# Mutations in an antibody Fv against an archaeal ferredoxin-type protein

The target is a 4Fe-4S ferredoxin-type domain-containing protein from Archaea.

Target sequence: MIEIFVDSEKCTGCGECIRVCPKGPRIYRIIGKNGRETVEVVDKSFCIGCTTCVMACKPKAIRLERGW

Starting Fv, numbered sequentially along each chain: VH: EVQLVESGGGLVQPGGSLRLSCAASGFILGHSDMNWVRQAPGKGLEWVGEIRSEAYDDTTHYAESVKGRFTISRDDSKNSLYLQMNSLKTEDTAVYYCARQIFPGYITDDNGGGSYPWGQGTTVTVSS VL: DIVMTQTPLSLSVTPGQPASISCKSSQSLLYKDDYSLLNWVLQKPGQSPQRLIYEASNRFSGVPDRFSGSGSGTDFTLKISRVEAEDVGVYYCMQDLKRWTFGQGTKLEIK

Predicted structure:
Amino acid sequence: MIEIFVDSEKCTGCGECIRVCPKGPRIYRIIGKNGRETVEVVDKSFCIGCTTCVMACKPKAIRLERGW
Amino acid sequence: EVQLVESGGGLVQPGGSLRLSCAASGFILGHSDMNWVRQAPGKGLEWVGEIRSEAYDDTTHYAESVKGRFTISRDDSKNSLYLQMNSLKTEDTAVYYCARQIFPGYITDDNGGGSYPWGQGTTVTVSS
Amino acid sequence: DIVMTQTPLSLSVTPGQPASISCKSSQSLLYKDDYSLLNWVLQKPGQSPQRLIYEASNRFSGVPDRFSGSGSGTDFTLKISRVEAEDVGVYYCMQDLKRWTFGQGTKLEIK
């Protein structure tokens, strides 16, 4: 199981993590609130751990870890 | 609240130049793809061009009818989008709108359904 | 470019009656096999365009539930279950999968 962590304070809501991931729309969505947009993990089970989203995230808001 | 306000339209002679502005509030322009759309009098909507977000290095694309004459830019310090129009033709006469690209898979629970509004438009008239 | 074809180009509807507008695209609008990136936009007389529907079937906040969108891939429909006087204007389908393209528009009028 891959664990996905998004730091909402660093995230800019650009959506690049979704665009670069083949299953991006299944894993992530952009949530708008209080005039600010951030990425939220909605289903980590589609993640295969390729780390492309981590490398694409310019504000370095995403981290992957292998879970127990 | 998200708002887009276009300005800078006016009357100009063929061959002239004009710069349109789109002032944004309620979101950071550089985080979204932004588009210019125009509507000639009595006609439908026509895409003019886009500037991609910072994630795509601000890449621009243009409709063939305006390519080489129009330039889109963004000033992050003013949170404003620009359309520089050169070598204007009578067929460029239109109301010009800026509009925010919806990200695929976007979901909102907030009732600010105007998070992706169109601006009110600014009118460009190109005539002798 | 992706060509968007709307039918009909005009409608005249008695208040309280349903209306239906078709939009067909020359290419599939599916994004990563999940979402059809088809939008519906309304331009009321004398106003700027306003968004109604995104991703084929999702209403924007503030859009009445009498508006519904359906379809996927290349064939799409906007339905108004009971037309009201405030619904007059021109309806456009548009795709934002690639460089934006619009249908020709459908003018809705009240009889």
């Amino acid at each position: 199981m891959i664990e996905i962590f998004v730091d909402s304070e660093k995230c800019t809501g650009c959506g690049e993590c979704i665009r670069v991931c083949p299953k991006g729309p299944r894993i992530y969505r952009i949530i708008g609130k209080n005039g600010r947009e951030t990425v939220e993990v909605v289903d980590k089970s589609f993640c295969i751990g390729c780390t492309t989203c981590v490398m694409a995230c310019k504000p370095k808001a995403i981290r992957l870890e292998r879970g127990w | 609240e998200v708002q887009l306000v276009e300005s800078g339209g006016g009357l100009v002679q063929p061959g002239g130049s004009l710069r349109l502005s789109c002032a944004a509030s309620g979101f950071i322009l550089g985080h979204s793809d932004m588009n210019w759309v125009r509507q000639a009098p009595g006609k439908g909507l026509e895409w003019v061009g886009e500037i991609r977000s910072e994630a795509y290095d601000d890449t621009t694309h243009y409709a063939e009818s305006v390519k080489g004459r129009f330039t889109i830019s963004r000033d992050d310090s003013k949170n404003s989008l620009y359309l520089q129009m050169n070598s204007l033709k009578t067929e460029d006469t239109a109301v010009y709108y800026c509009a925010r690209q919806i990200f695929p898979g976007y979901i909102t629970d907030d009732n600010g359904g105007g998070s992706y509004p169109w601006g009110q438009g600014t009118t460009v008239t190109v005539s002798s | 470019d992706i060509v968007m074809t709307q039918t009909p180009l005009s409608l005249s509807v008695t208040p309280g009656q349903p209306a239906s507008i078709s939009c067909k695209s020359s290419q599939s609008l599916l994004y990563k096999d999940d979402y059809s990136l088809l939008n519906w936009v309304l331009q009321k007389p004398g106003q700027s365009p306003q968004r109604l529907i995104y991703e084929a079937s999702n209403r924007f906040s503030g859009v009445p539930d009498r508006f519904s969108g359906s379809g996927s891939g290349t064939d799409f429909t906007l339905k108004i279950s009971r037309v009201e006087a405030e619904d007059v204007g021109v309806y456009y389908c548009m795709q934002d999968l690639k460089r934006w393209t619009f249908g020709q528009g459908t003018k809705l009028e009240i009889k």

All structures and changes in binding described here are computed predictions, not measurements.

Trial 1. VH Gly114→Tyr with VL Tyr31→Phe is a predicted loss for binding. In the starting design, the first baseline, VL Tyr31 rests against target Pro25 and VH Gly114 has no stable contact. The variant cannot be placed reliably on the target, so contacts do not explain the loss.

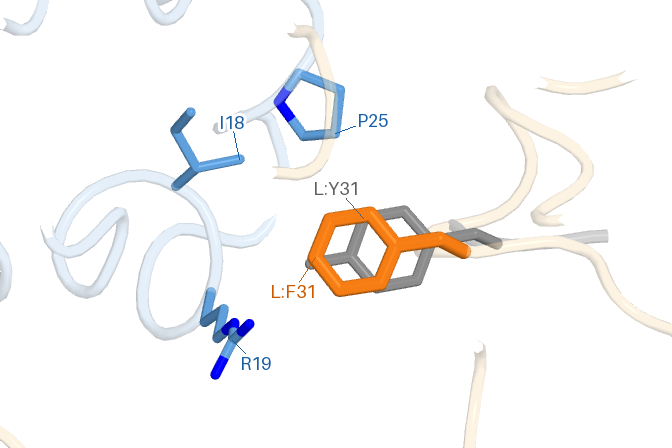
VL Tyr31→Phe beside target Ile18, Arg19 and Pro25, with the old side chain gray, the new one orange and the target blue. Here and below, any dashes link polar atoms that lie close in one sampled model; the text counts only contacts that most of the models share.

Trial 2. Two mutations are made, VH Gly105→Ile and VL Tyr35→Arg, and the predicted outcome is a steep decline. In the baseline, VL Tyr35 lies against target Pro25 and hydrogen-bonds to its backbone, while VH Gly105 grazes target Arg29 and Ile30. No dependable pose emerges. Isoleucine may crowd the interface, or arginine may be repelled by target Arg26 and Arg29.

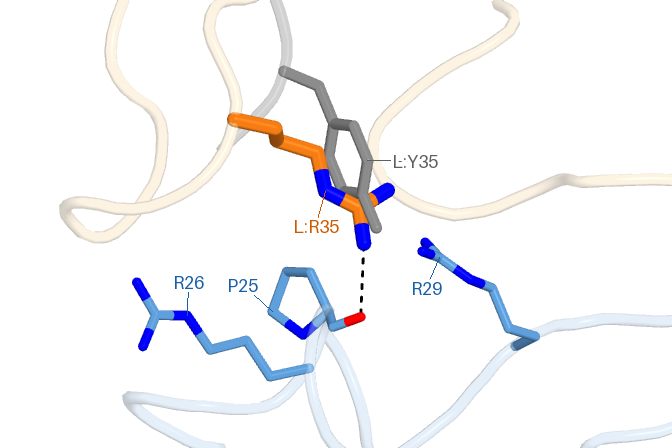
VL Tyr35→Arg beside target Pro25, Arg26 and Arg29.

Trial 3. With VH Gly114→Tyr applied alone, binding is expected to be maintained. Unlike glycine, tyrosine reaches target Gly32, Gly35 and Glu37, hydrogen-bonding to the last, and VH Tyr56 gains a hydrogen bond to target Arg19. The added contacts bring no evident benefit, and the mutation is not kept.

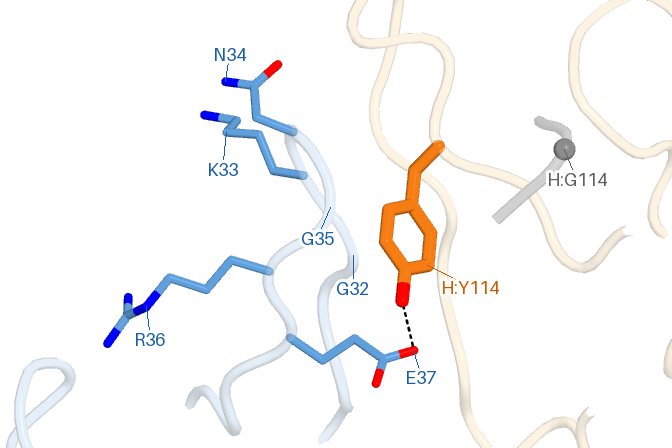
VH Gly114→Tyr beside target Gly32 through Glu37, with the old binder laid onto the new pose.

Trial 4. For VH Phe27→Val, VH Tyr56→Glu and VL Asp34→Tyr, the prediction is no real difference in affinity. VH Glu56 forms a salt bridge with target Arg19 but sits near the like-charged Glu16; the tyrosine touched both. VL Tyr34 still touches target Pro25 and Arg26 but forfeits the salt bridge to Arg26, and VH position 27 stays peripheral. Gains and losses may cancel, and the baseline stands.

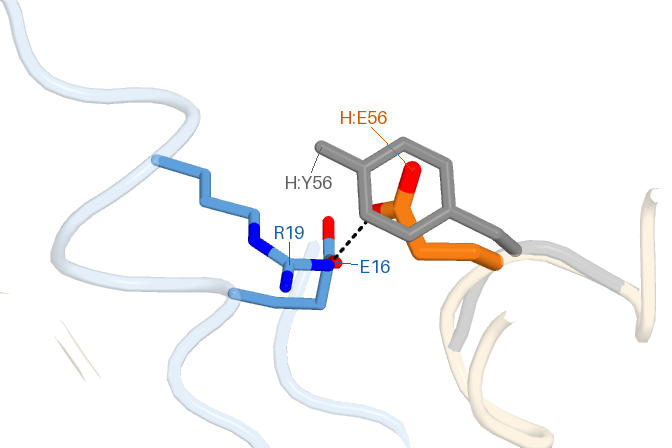
VH Tyr56→Glu beside target Glu16 and Arg19.

Trial 5. VL Asp34→Asn is a computed loss for binding, with no reliable pose. Asparagine preserves the size of aspartate but lacks the charge that pairs with target Arg26. Tyrosine, also uncharged, is tolerated in trial 4, perhaps because its ring or the accompanying mutations compensate.

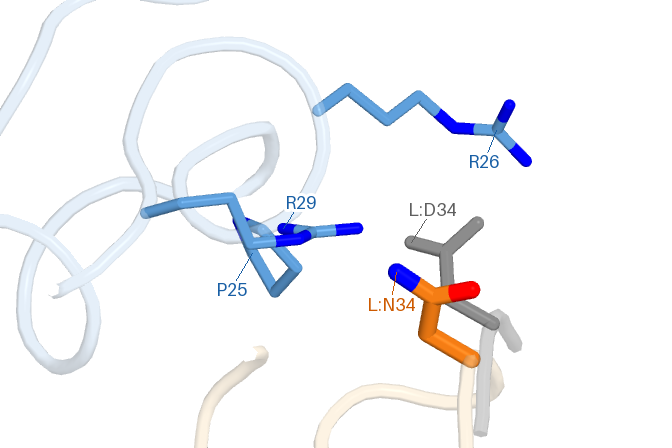
VL Asp34→Asn beside target Pro25, Arg26 and Arg29.

Trial 6. One mutation is made, VL Lys32→Gly, and predicted binding declines sharply. The lysine lies along target Arg19 and Pro25 and hydrogen-bonds to the backbone of Ile18, Arg19 and Cys21. Glycine has no side chain to do either, which probably explains why the variant finds no settled position.

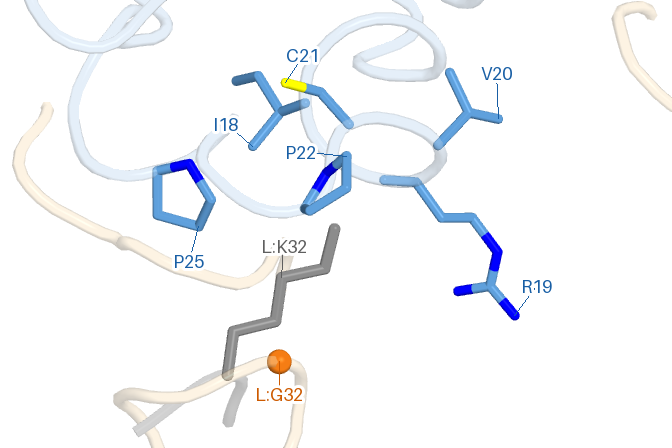
VL Lys32→Gly beside target Ile18, Arg19, Cys21 and Pro25.

Trial 7. With VH Thr108→Tyr, VL Tyr31→Phe and VL Lys32→Asn applied, binding is expected to be greatly reduced. The variant's placement is uncertain. VH Thr108 only brushes target Gly32, so shortening the well-connected VL Lys32 is a likelier cause, though it is not isolated here.

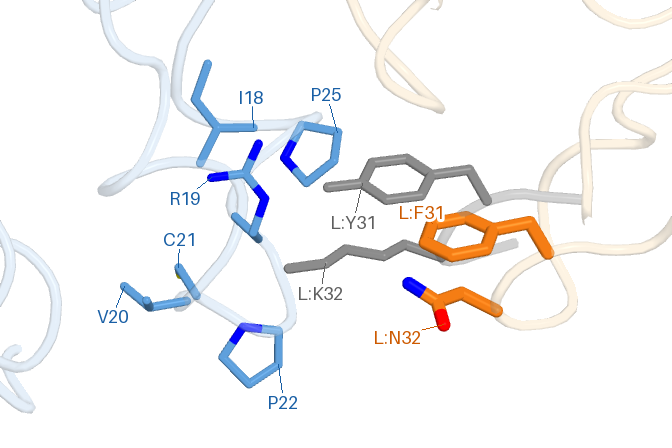
VL Lys32→Asn and VL Tyr31→Phe beside target Ile18, Arg19, Cys21 and Pro25.

Trial 8. For VH Tyr56→Arg, VH Ile107→Val and VL Tyr31→Phe, the prediction is a gain in affinity. VH Arg56 adds a salt bridge to target Glu16, despite lying near Arg19. VH Val107 keeps the backbone hydrogen bond to target Ile30 and adds one to Gly32. The less polar VL Phe31 touches target Ile18 and Arg19 as well as Pro25. Credit cannot be divided, and all three enter the baseline.

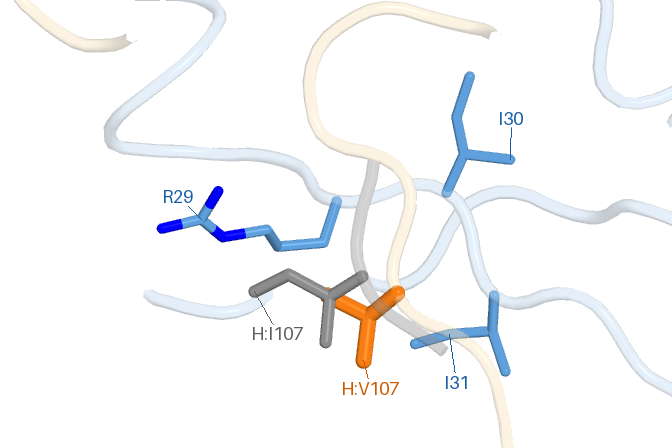
VH Ile107→Val beside target Arg29, Ile30 and Ile31.

Trial 9. The combination of VH Ala55→Gly, VH Phe103→Asp and VL Lys32→Gly is a large predicted loss, with no trustworthy pose. It removes the VH Ala55 methyl group near target Cys14 and puts a charge where VH Phe103 meets target Cys14 and Ile30. Given trial 6, losing the lysine could be enough by itself.

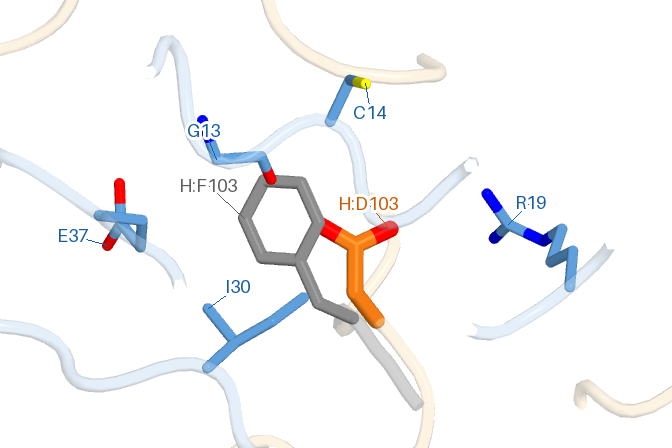
VH Phe103→Asp beside target Cys14 and Ile30, with the variant laid onto the earlier design's pose.

Trial 10. A single change is made, VH Phe103→Pro, and the computed outcome is an improvement that becomes the baseline. Proline keeps the contact with target Ile30 but not Cys14. Other contacts also lapse, including a backbone hydrogen bond from VH Ala55 to target Lys58, so contacts do not explain the gain. Proline may stiffen CDR-H3 in a suitable shape.

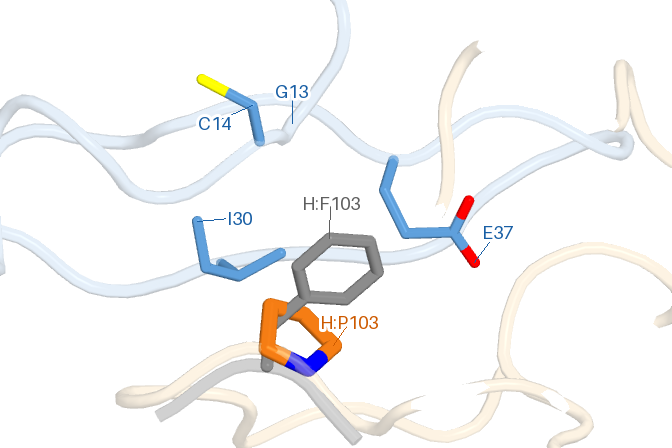
VH Phe103→Pro beside target Gly13, Cys14, Ile30 and Glu37.

Trial 11. With VH Asn111→Asp and VL Lys32→Trp applied, binding is expected to be enhanced, and both are carried forward. Tryptophan covers target Cys21, Pro22 and Pro25 and hydrogen-bonds to the backbone of Arg19 and Cys21, whereas the baseline lysine bonds only to Arg19. A flat ring plausibly suits these prolines. VH position 111 makes no lasting contact in either form, but an indirect contribution remains possible.

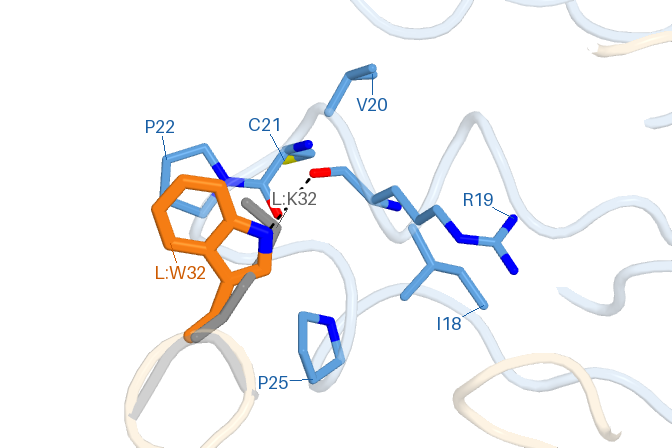
VL Lys32→Trp beside target Arg19, Cys21, Pro22 and Pro25.

Trial 12. For VH Arg56→Ser, the prediction is a large loss in affinity. Arginine spans target Glu16 and Arg19 and pairs with the glutamate, which serine scarcely reaches. VH Ala55 also loses target Pro59. VH Arg52 takes up a salt bridge to target Glu16, near the like-charged Arg19, without rescuing the design, suggesting that reach at VH position 56 matters beyond charge.

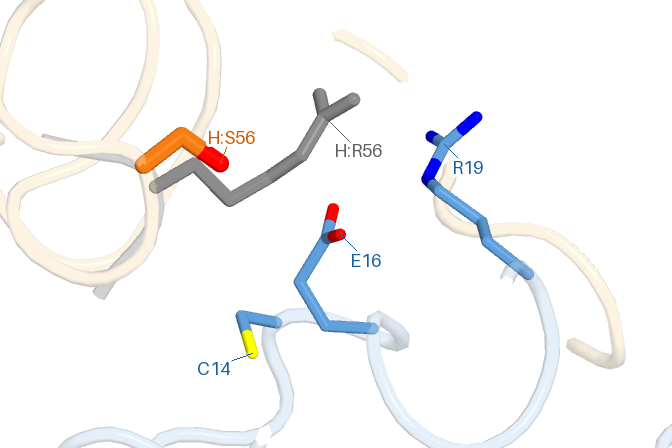
VH Arg56→Ser beside target Cys14, Glu16 and Arg19.

Trial 13. The set VH Arg100→Glu, VH Tyr116→Ala and VL Phe31→Leu is a modelled loss for binding. Target Glu37 loses both its salt bridge to the arginine and its hydrogen bond to the tyrosine, and now faces a negative charge. The smaller VL Leu31 retains target Pro25 but not Ile18 or Arg19. Either site could be responsible.

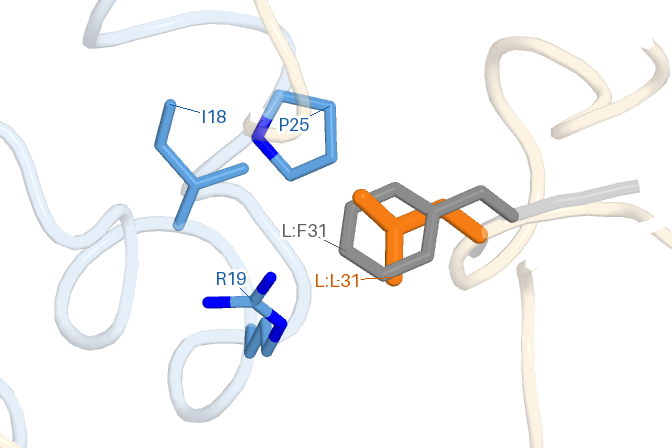
VL Phe31→Leu beside target Ile18, Arg19 and Pro25.

Trial 14. Three mutations are made, VH Asp57→Leu, VH Val107→Ile and VH Tyr116→Lys, and predicted binding declines. VH Leu57 replaces a salt bridge to target Lys58 with simple packing. VH Lys116 trades the tyrosine's packing and hydrogen bond for a salt bridge to target Glu37, and VH Ile107 adds contacts with target Ile31 and Gly32. The lost interactions may outweigh the new ones.

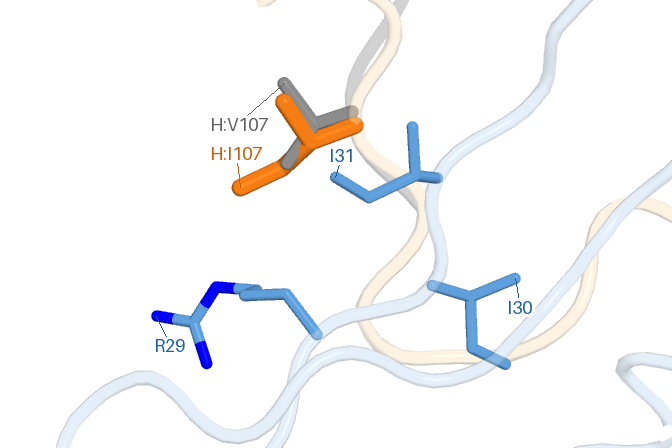
VH Val107→Ile beside target Arg29, Ile30 and Ile31.

Trial 15. With VL Trp32→Asn applied, binding is expected to be much reduced. Asparagine still hydrogen-bonds to the backbone of target Cys21 and touches Pro25, but loses the bond to Arg19 and the packing against Cys21 and Pro22. A short polar side chain seems unable to fill this site.

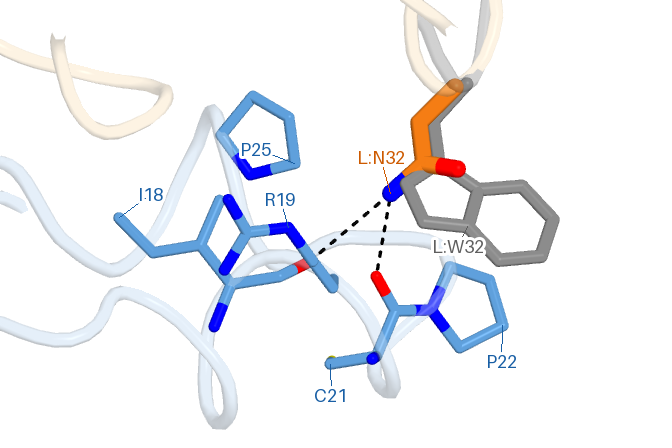
VL Trp32→Asn beside target Arg19, Cys21, Pro22 and Pro25.

Trial 16. For VH Arg56→Trp with VL Asp34→Ile, the prediction is a large drop in affinity, with no clear binding position. Hydrophobic side chains replace the salt-bridge partners of target Glu16 and Arg26. They probably suit these charged patches poorly, although their effects cannot be separated.

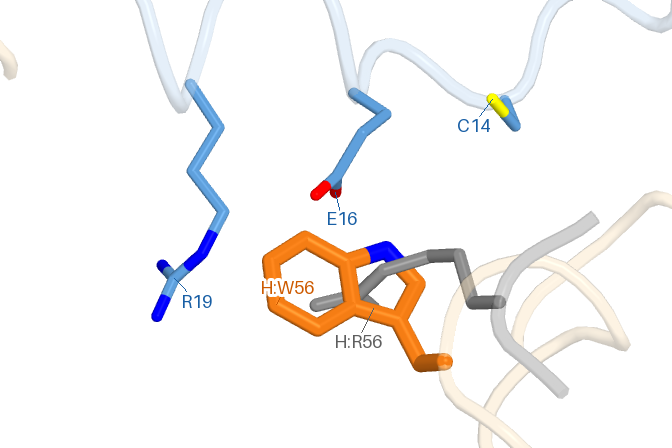
VH Arg56→Trp beside target Cys14, Glu16 and Arg19.

Trial 17. Together, VH Ala55→Glu, VH Arg100→His and VH Asp109→Ile are a large computed loss. VH Glu55 adds a hydrogen bond to target Thr12 and VH Ile109 reaches target Ile31, but VH His100 no longer engages target Glu37. The broken salt bridge, shared with trial 13, is a plausible cause that neither trial isolates.

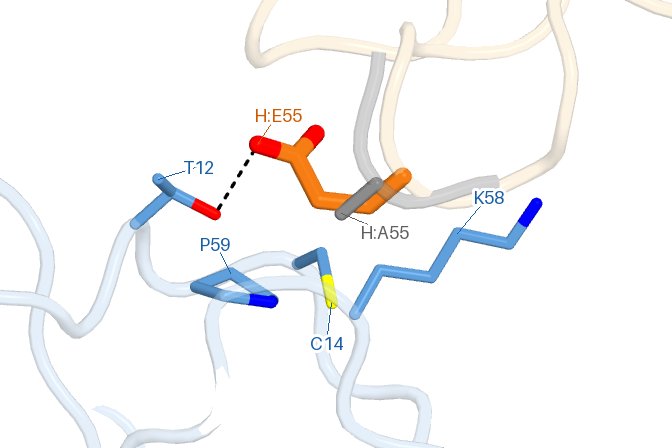
VH Ala55→Glu beside target Thr12, Cys14, Lys58 and Pro59.

Trial 18. The mutation VH His31→Phe is made, and predicted binding is essentially unchanged. Phenylalanine keeps the contact with target Thr12 and adds Arg36, while VH Arg56 loses its packing against target Glu16. These shifts may offset each other, and the baseline is retained.

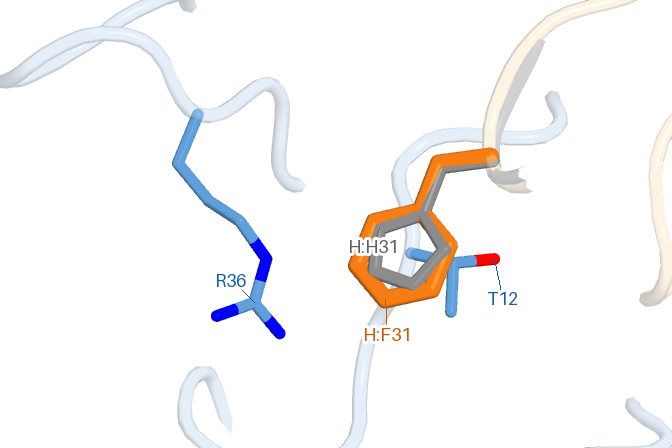
VH His31→Phe beside target Thr12 and Arg36.

The best design is that of trial 11, carrying VH Tyr56→Arg, Phe103→Pro, Ile107→Val and Asn111→Asp, with VL Tyr31→Phe and Lys32→Trp. It is predicted to bind far better than the start, with moderate confidence in the modelled interface.

Final Fv: VH: EVQLVESGGGLVQPGGSLRLSCAASGFILGHSDMNWVRQAPGKGLEWVGEIRSEARDDTTHYAESVKGRFTISRDDSKNSLYLQMNSLKTEDTAVYYCARQIPPGYVTDDDGGGSYPWGQGTTVTVSS VL: DIVMTQTPLSLSVTPGQPASISCKSSQSLLFWDDYSLLNWVLQKPGQSPQRLIYEASNRFSGVPDRFSGSGSGTDFTLKISRVEAEDVGVYYCMQDLKRWTFGQGTKLEIK

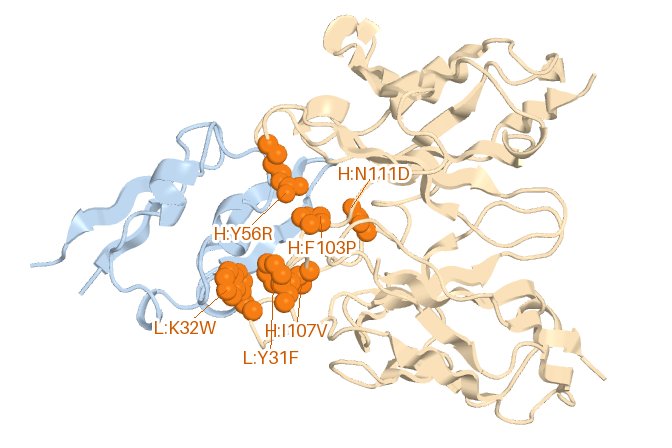
The final complex, with the target pale blue, the binder pale orange and side chains that differ from the start as orange spheres.

On the light chain, the predictions favor a large hydrogen-bond donor at VL 32, preferably tryptophan, against target Arg19, Cys21, Pro22 and Pro25. Aromatic rings at VL 31 and 35 also meet target Pro25, and aspartate at VL 34 pairs with target Arg26.

On the heavy chain, they favor proline at VH 103 against target Ile30, whose backbone bonds to VH Gly105 and Val107, and arginine at VH 56, reaching target Glu16. On evidence from combined mutations only, they also favor keeping VH Asp57 opposite target Lys58, and VH Arg100 and Tyr116 opposite target Glu37.

They disfavor small side chains at VL 32 or VH 56 and most changes that remove a salt bridge. Extra contacts at the rim, as at VH 31 and 114, bring no predicted advantage on their own.